The starting design is an 81-residue minibinder directed at a TetR-family transcriptional regulator from Bacillota, or possibly one domain of it.

Target sequence: MCKINGNGTTLENIHRAAKAEFLEKGYKDASLRNIVKSVGMTTGAFYGYYKSKEELFEAIVGEHYEYIRNRFIKAQQEFAELPAAQQPEVMSDISGICMYDMLHYAYEHLEECKLILCCSEGTKFAGLIDEMVEIEVEGTHAYQDVLRSLEGPLRISILRWSIF

Starting binder sequence: DDEEIEERIQKIMNKTNEIWDEAYKEVEESDDDDDDDLEKIFKVAKKKVRELTGDESDGEYGPDFILQSLLRLELSEEDNQ

The two are predicted to dock like this:
Amino acid sequence: MCKINGNGTTLENIHRAAKAEFLEKGYKDASLRNIVKSVGMTTGAFYGYYKSKEELFEAIVGEHYEYIRNRFIKAQQEFAELPAAQQPEVMSDISGICMYDMLHYAYEHLEECKLILCCSEGTKFAGLIDEMVEIEVEGTHAYQDVLRSLEGPLRISILRWSIF
Amino acid sequence: DDEEIEERIQKIMNKTNEIWDEAYKEVEESDDDDDDDLEKIFKVAKKKVRELTGDESDGEYGPDFILQSLLRLELSEEDNQ
């Protein structure tokens, strides 16, 4: 087993080792002892940085979780606040820009987003996809009502994106 | 590499549009041709995504679940290198 490179700061080394352990085993099965050992520090020194596995995981992913979640909610609110007659005209633009921003952000923070999406069971972060789906379903039902109120059948364009 | 990231994003968004187009056409061509039946379109799109990704979850789906599923697949496949 190769040792972790010690050229970064102690905090950077802790996060690197933690990400590797969380990515390999998932949050539930990850071992603080393995993380501390791989960095070459004492347990006491580690507790000077983080009090728990949960606090460490949140420090690694929390900012990224909040960005993705808030960007999604903002797009949903932005759309829902438009007058009904304007909604069909701008739906694909709002949705497309939001999806592009979230994907671009995810590729810029790939390991952290993978932790959230695939490795976060047992944390408060595990519910992100389920929450987004719930909001999306509710918003789509509300949008169906808008389309029906505009008289006659309208073809729905909210399921398509254009790339800017 | 920014160009590689842009290509991956474009691939995902193009595939998403293809899936929605196929789902829309399939529902439009069915014997039950109610243009307002988004729920049927979602079910067809969900089935197409499951076939592509192998994801067997039974959760509810919204318009953006296709992108979420494709992103998960992309991230998972990079671990297999």

All structures and binding changes described here are computational predictions, not experimental observations.

The binder engages the target through three helices. Helix 1 lays Ile5, Ile9, Ile12 and Met13 along the target stretch from Met99 to Tyr107, and its Glu6 hydrogen-bonds to target Tyr100. Helix 2 brings Leu38 against target Thr140, Gln144 and Ile156. In helix 3, Leu67 and Leu71 meet target Leu103, and Asp79 forms a salt bridge with target Lys114. Each candidate is made from, and compared with, the best design so far, called the parent.

## Candidate 1

The M13Y+G62D+D79W variant should bind the target less tightly than the parent. It cannot be placed reliably, so its contacts are unknown. In the parent, Met13 lies against target Met99, Tyr100 and Trp161, where a rigid ring may fit less well than a flexible chain. Tryptophan also cannot reproduce the salt bridge to target Lys114. The parent is retained.

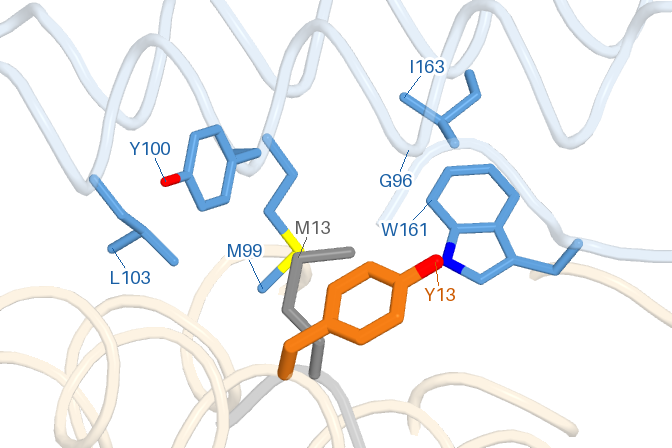
M13Y near target Met99, Tyr100 and Trp161, with the old side chain in gray, the new one in orange and target residues in blue. Here and below, any dashes link polar atoms that lie close in one sampled model; some don't hold up in repeat predictions, and the text doesn't count them.

## Candidate 2

Set against the parent, Y24F+L71R is predicted to be inferior in binding and is dropped. The binder repositions, and its residue 24 moves from target Arg155 to Ile156. Arg71 loses the contact that leucine makes with target Leu103, plausibly because a charged group suits this nonpolar spot poorly.

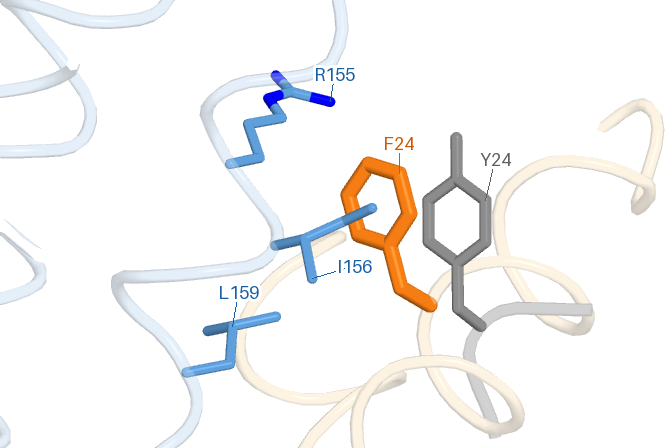
Y24F beside target Arg155, Ile156 and Leu159.

## Candidate 3

With W20M+Y24Q introduced, predicted affinity holds steady, and the parent stays. Met20 lacks the tryptophan's contact with target Leu159, while Gln24 settles against target Ile156 instead of Arg155. Neither aromatic ring appears essential in this background.

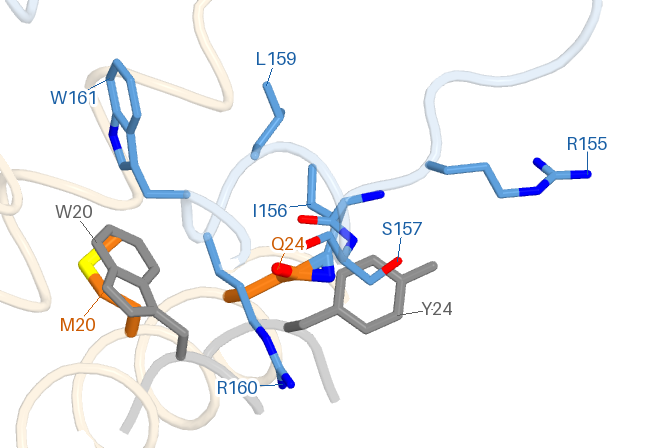
W20M and Y24Q near the target stretch from Arg155 to Trp161.

## Candidate 4

I9A+E60D yields what is expected to be a looser binder, and is discarded. No dependable binding mode emerges. The parent's Ile9 nestles among target Tyr100, Leu103, His104 and Tyr107, whereas its Glu60 only grazes the target. A gap left by the small alanine is therefore the likelier cause, though untested alone.

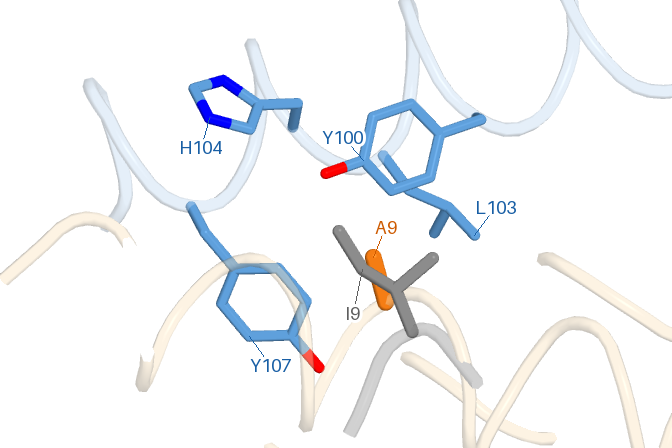
I9A amid target Tyr100, Leu103, His104 and Tyr107.

## Candidate 5

Per the model, Q68E+E78Q probably does not alter affinity, so the parent stands. Binder residue 68 eases away from target Ile129, and residue 78 from target Leu110. These contacts by polar side chains seem to contribute little.

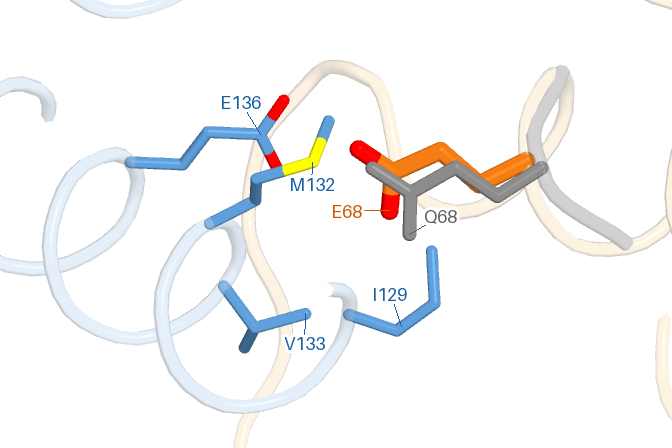
Q68E near target Ile129, Met132, Val133 and Glu136.

## Candidate 6

The I9E+Q10T+E28D variant should bind far less tightly than the parent, and is set aside. Its placement on the target is uncertain. Of the replaced residues, only Ile9 has a stable contact in the parent, which points to the cost of putting a carboxylate in a largely nonpolar site beside target Leu103.

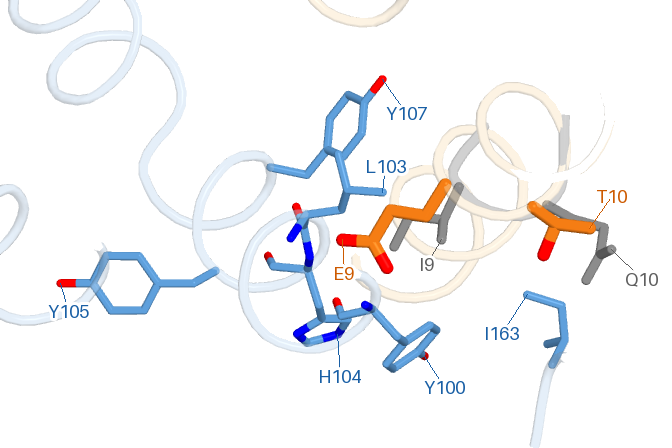
I9E and Q10T near target Tyr100, Leu103 and His104, with the variant laid onto the parent's pose.

## Candidate 7

When E6A+Y24Q is compared with the parent, its computed binding is weaker, and it is not kept. Ala6 cannot hydrogen-bond to target Tyr100, and Gln24 only brushes target Arg155 and Ile156. Because Y24Q is tolerated in candidate 3, the lost hydrogen bond is the more plausible explanation.

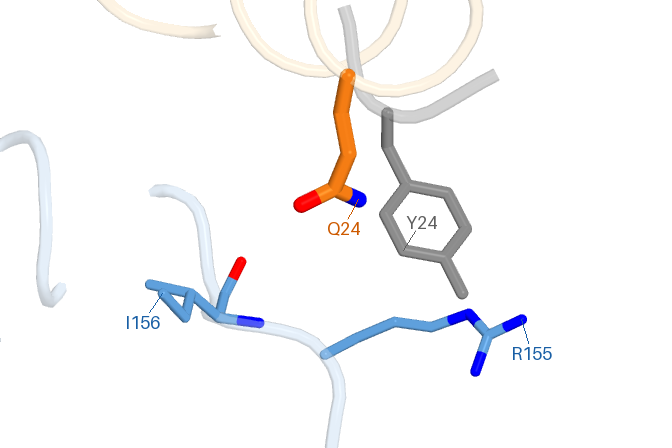
Y24Q beside target Arg155 and Ile156.

## Candidate 8

With I5K+R8F introduced, predicted affinity rises, and this design becomes the parent. Both original residues rest against target Tyr107. Lys5 keeps that contact while adding a hydrogen bond to target His104 and a salt bridge to Glu108. Phe8 spans target Tyr107 and Leu110. The pair appears to match the local chemistry, with a positive charge by the acid and a ring on the hydrophobic surface, although binder Ile9 and Ile12 let go of target Tyr107.

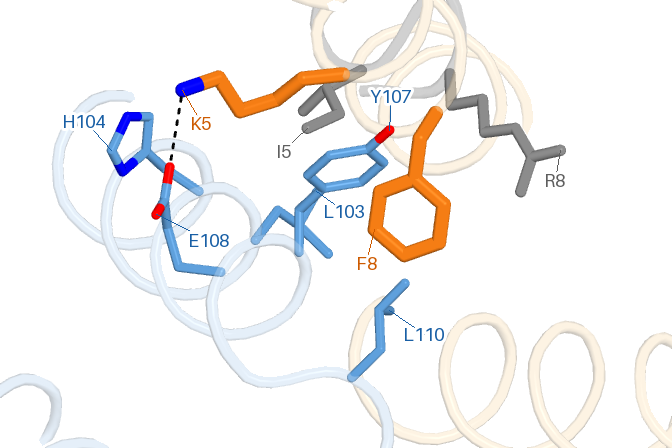
I5K and R8F near target His104, Tyr107, Glu108 and Leu110.

## Candidate 9

D35E+P63L+F65W yields a tighter binder in the prediction and is carried forward. Where proline only skims target Met99 and Glu136, Leu63 sits against Met99 and Trp161 and makes a backbone hydrogen bond with Glu136. Trp65 keeps the phenylalanine's contact with target Val133 but not Ile129, and residue 35 stays off the interface. Binder Asn17 also gains a hydrogen bond to the backbone of target Ile163. Better hydrophobic filling by Leu63 is an attractive explanation, but no variant isolates it.

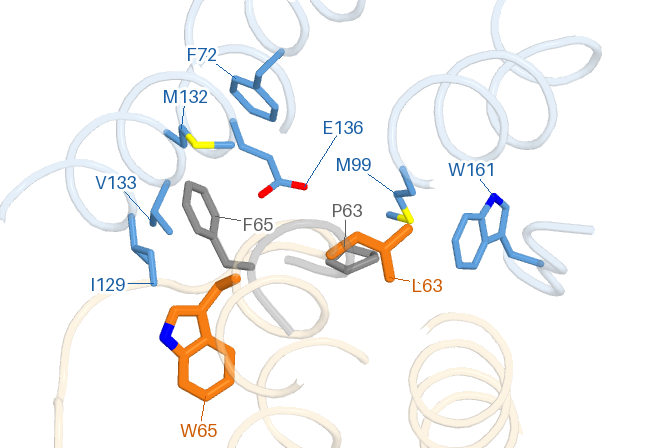
P63L and F65W near target Met99, Val133, Glu136 and Trp161.

## Candidate 10

Per the model, F8G+S76E probably lowers affinity sharply, and the parent is retained. Glycine removes the ring covering target Tyr107 and Leu110, and may also destabilize helix 1. Nearby, binder Lys5 loses its hydrogen bond to target His104. Residue 76 is marginal to the interface before and after, so F8G is the likelier cause.

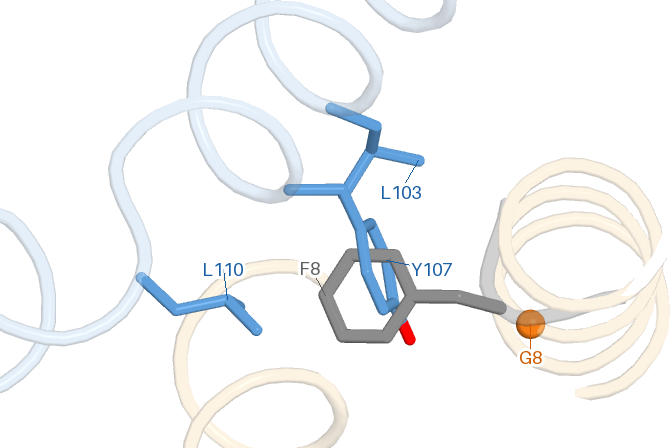
F8G beside target Leu103, Tyr107 and Leu110.

## Candidate 11

The D1Q+E4D+I9Y variant should bind much less tightly than the parent, and is dropped. Gln1 remains peripheral, and Asp4 gains contact with target Tyr107. Tyr9 meets the same target residues as isoleucine, but the hydrogen bonds from binder Lys5 to target His104 and from binder Glu6 to target Tyr100 disappear. The larger ring may push its neighbors out of register.

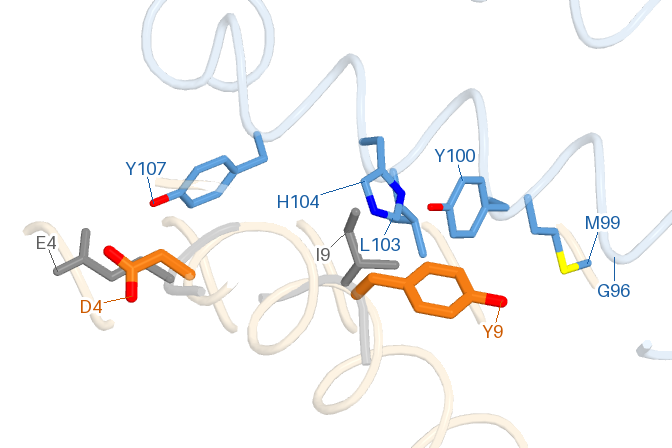
I9Y and E4D near target Tyr100, Leu103, His104 and Tyr107.

## Candidate 12

Against the parent, D37V+E60I+L75W is computed to bind far more weakly and is discarded. The binder sits differently, and none of the new side chains holds on to the target. The contacts of Leu75 with target Cys113 and Lys114, and of Asp37 with target Ile156, are lost. Tryptophan may be too bulky here; added hydrophobicity alone seems insufficient.

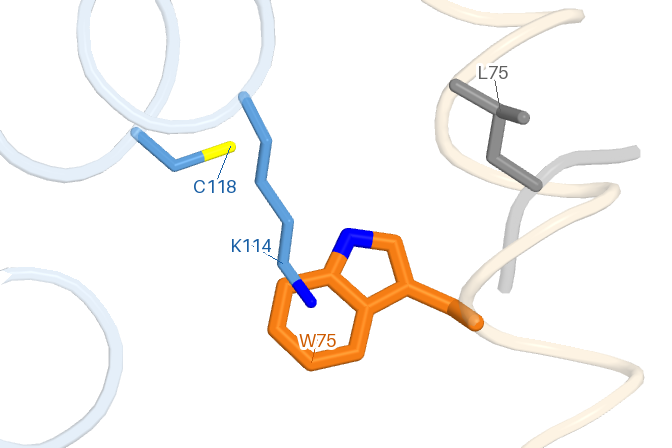
L75W near target Lys114 and Cys118, with the old binder laid onto the new pose.

## Candidate 13

With K5Y+F42Y+D64F introduced, modelled affinity is about unchanged, and the parent stays. Phe64 removes a negative charge beside target Glu136 and extends the contacts with target Phe72 and Met132 to Met102 and Ile129. Tyr42 leans on target Thr140. Tyr5, however, gives up the lysine's bonds to target His104 and Glu108, so gains and losses may cancel.

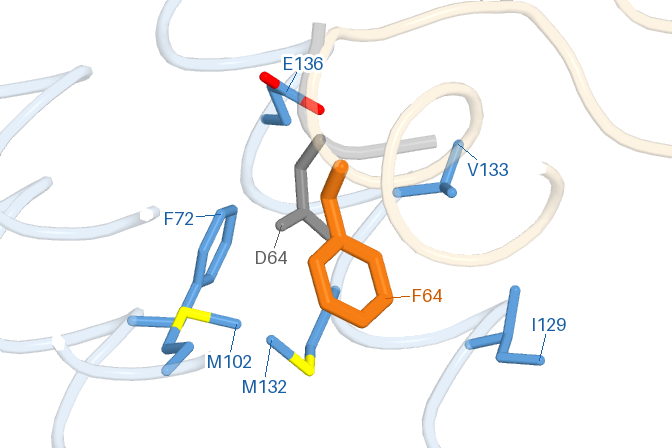
D64F among target Phe72, Met102, Ile129, Met132 and Glu136.

## Candidate 14

N17L+G62Q+R72Y yields a far looser binder by prediction, and is set aside. With no trustworthy placement, only the parent offers clues. Leucine cannot make the side-chain hydrogen bond from Asn17 to the backbone of target Ile163. Replacing Gly62 may strain the binder's loop, and its Arg72 normally touches target Leu117. These effects cannot be separated.

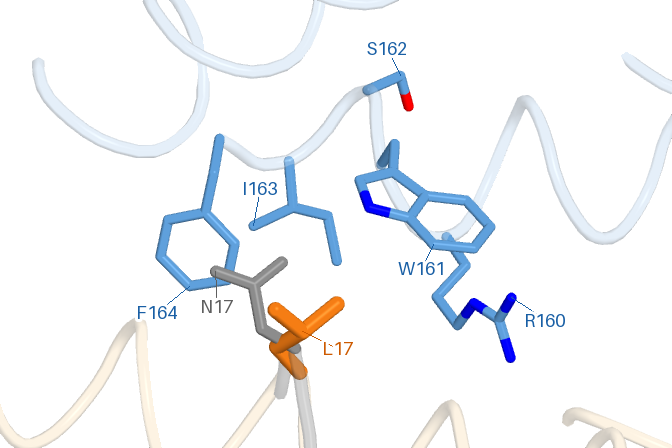
N17L beside target Trp161, Ser162 and Ile163.

## Candidate 15

Per the model, F8Y+R72K+D79E probably reduces affinity greatly, so the parent stands. The binder moves on the target. Tyr8 keeps target Tyr107 but loses Leu110, Lys72 leaves target Leu117, and Glu79 fails to preserve the salt bridge with target Lys114. Each change is chemically conservative, and the contacts do not reveal which one drives the movement.

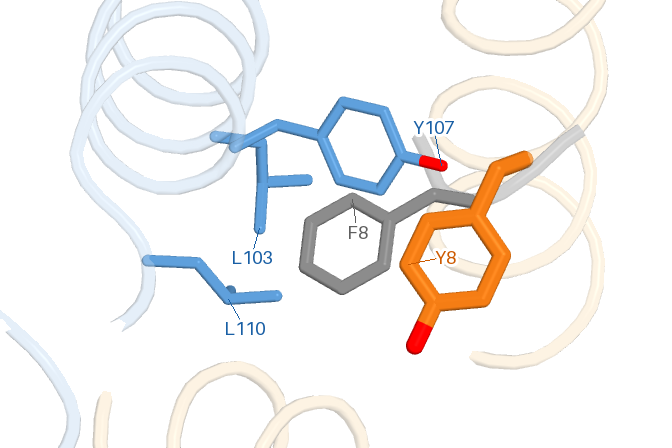
F8Y beside target Leu103, Tyr107 and Leu110.

## Candidate 16

The D64M+R72K variant should bind more tightly than the parent, and replaces it. Met64 keeps the backbone hydrogen bond with target Glu136 while removing the presumed repulsion between the two acids. It also reaches target Met102 alongside Phe72 and Met132. Lys72 touches target Cys118 as well as Leu117. R72K also appears in candidate 15, which makes D64M the likelier contributor, without proving it.

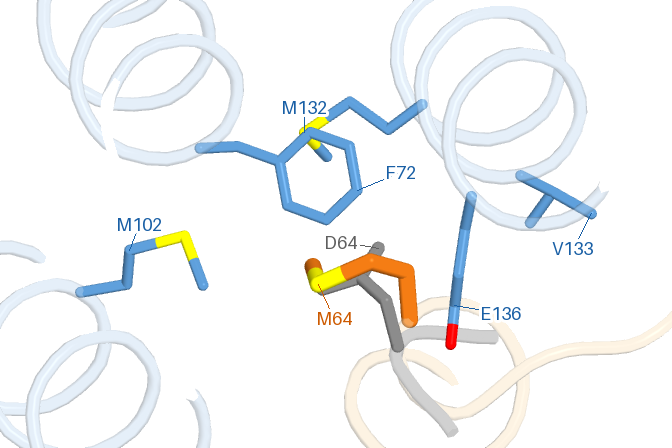
D64M among target Phe72, Met102, Met132 and Glu136.

## Candidate 17

Set against the parent, I9F+Y24K is predicted to be far inferior and is not kept. Phe9 retains the isoleucine's neighbors, but as with Tyr9, the binder's hydrogen bonds to target His104 and Tyr100 vanish, again suggesting crowding. Lys24 also gives up most of the tyrosine's contact with target Ile156, Leu159 and Arg160.

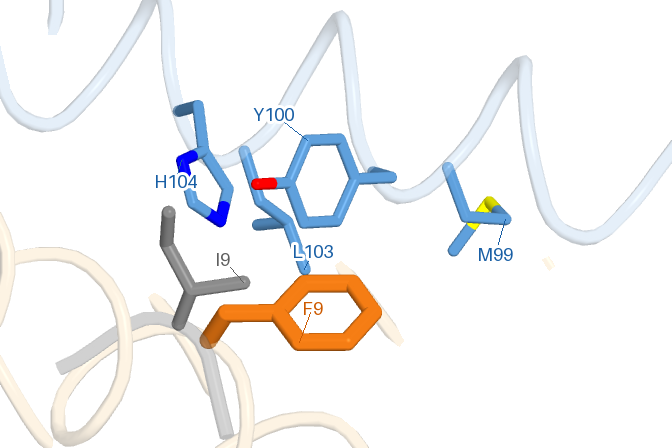
I9F amid target Met99, Tyr100, Leu103 and His104.

## Candidate 18

With E39Y+M64K introduced, predicted affinity falls steeply, and the parent is retained. The binder is displaced, and Tyr39 finds no lasting partner. Lys64 keeps target Phe72 and the backbone bond with Glu136, but loses Met102 and Met132 and forms no salt bridge. Despite the nearby acid, this pocket seems to prefer a nonpolar occupant to either charge.

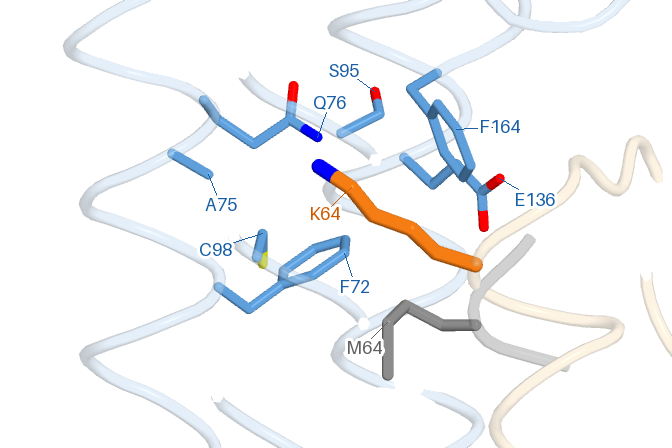
M64K near target Phe72, Cys98 and Glu136.

## Final design

The best design overall is candidate 16, which carries I5K+R8F+D35E+P63L+M64 in place of Asp64, together with F65W+R72K. It is predicted to bind far more tightly than the starting design, and its interface is modelled with confidence.

Final binder sequence: DDEEKEEFIQKIMNKTNEIWDEAYKEVEESDDDDEDDLEKIFKVAKKKVRELTGDESDGEYGLMWILQSLLKLELSEEDNQ

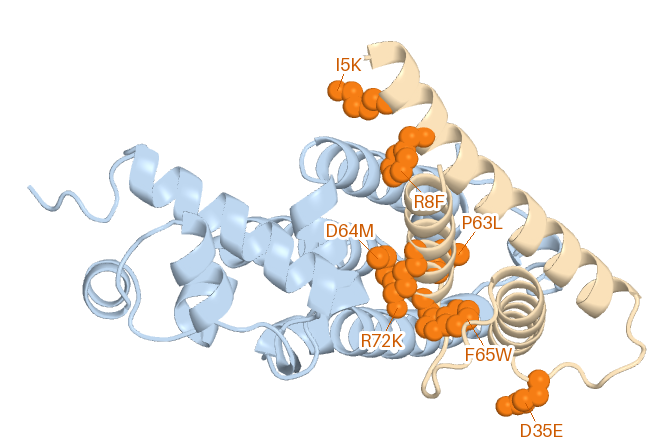
The final complex, with the target in pale blue, the binder in pale orange and side chains that differ from the start as orange spheres.

## What the predictions favor

The predictions favor a hydrophobic center of well-fitted, medium-sized side chains. Binder Ile9, Ile12, Met13, Leu67 and Leu71 surround target Leu103, while binder Leu63 meets target Met99 and Trp161. Position 64 suits a nonpolar residue such as methionine against target Phe72, Met102 and Met132, and position 8 suits phenylalanine across target Tyr107 and Leu110.

Around this center, they favor matched polar partners: binder Lys5 for target His104 and Glu108, binder Glu6 for target Tyr100, and binder Asp79 for target Lys114. Asparagine at position 17 also appears worth keeping near target Ser162 and Ile163.

They disfavor small, charged or aromatic replacements for Ile9, charge at positions 64 and 71, glycine at 8, and bulky rings at 13 and 75. Positions 68 and 78 look more forgiving. Because every candidate combines changes, each single-position preference remains an inference.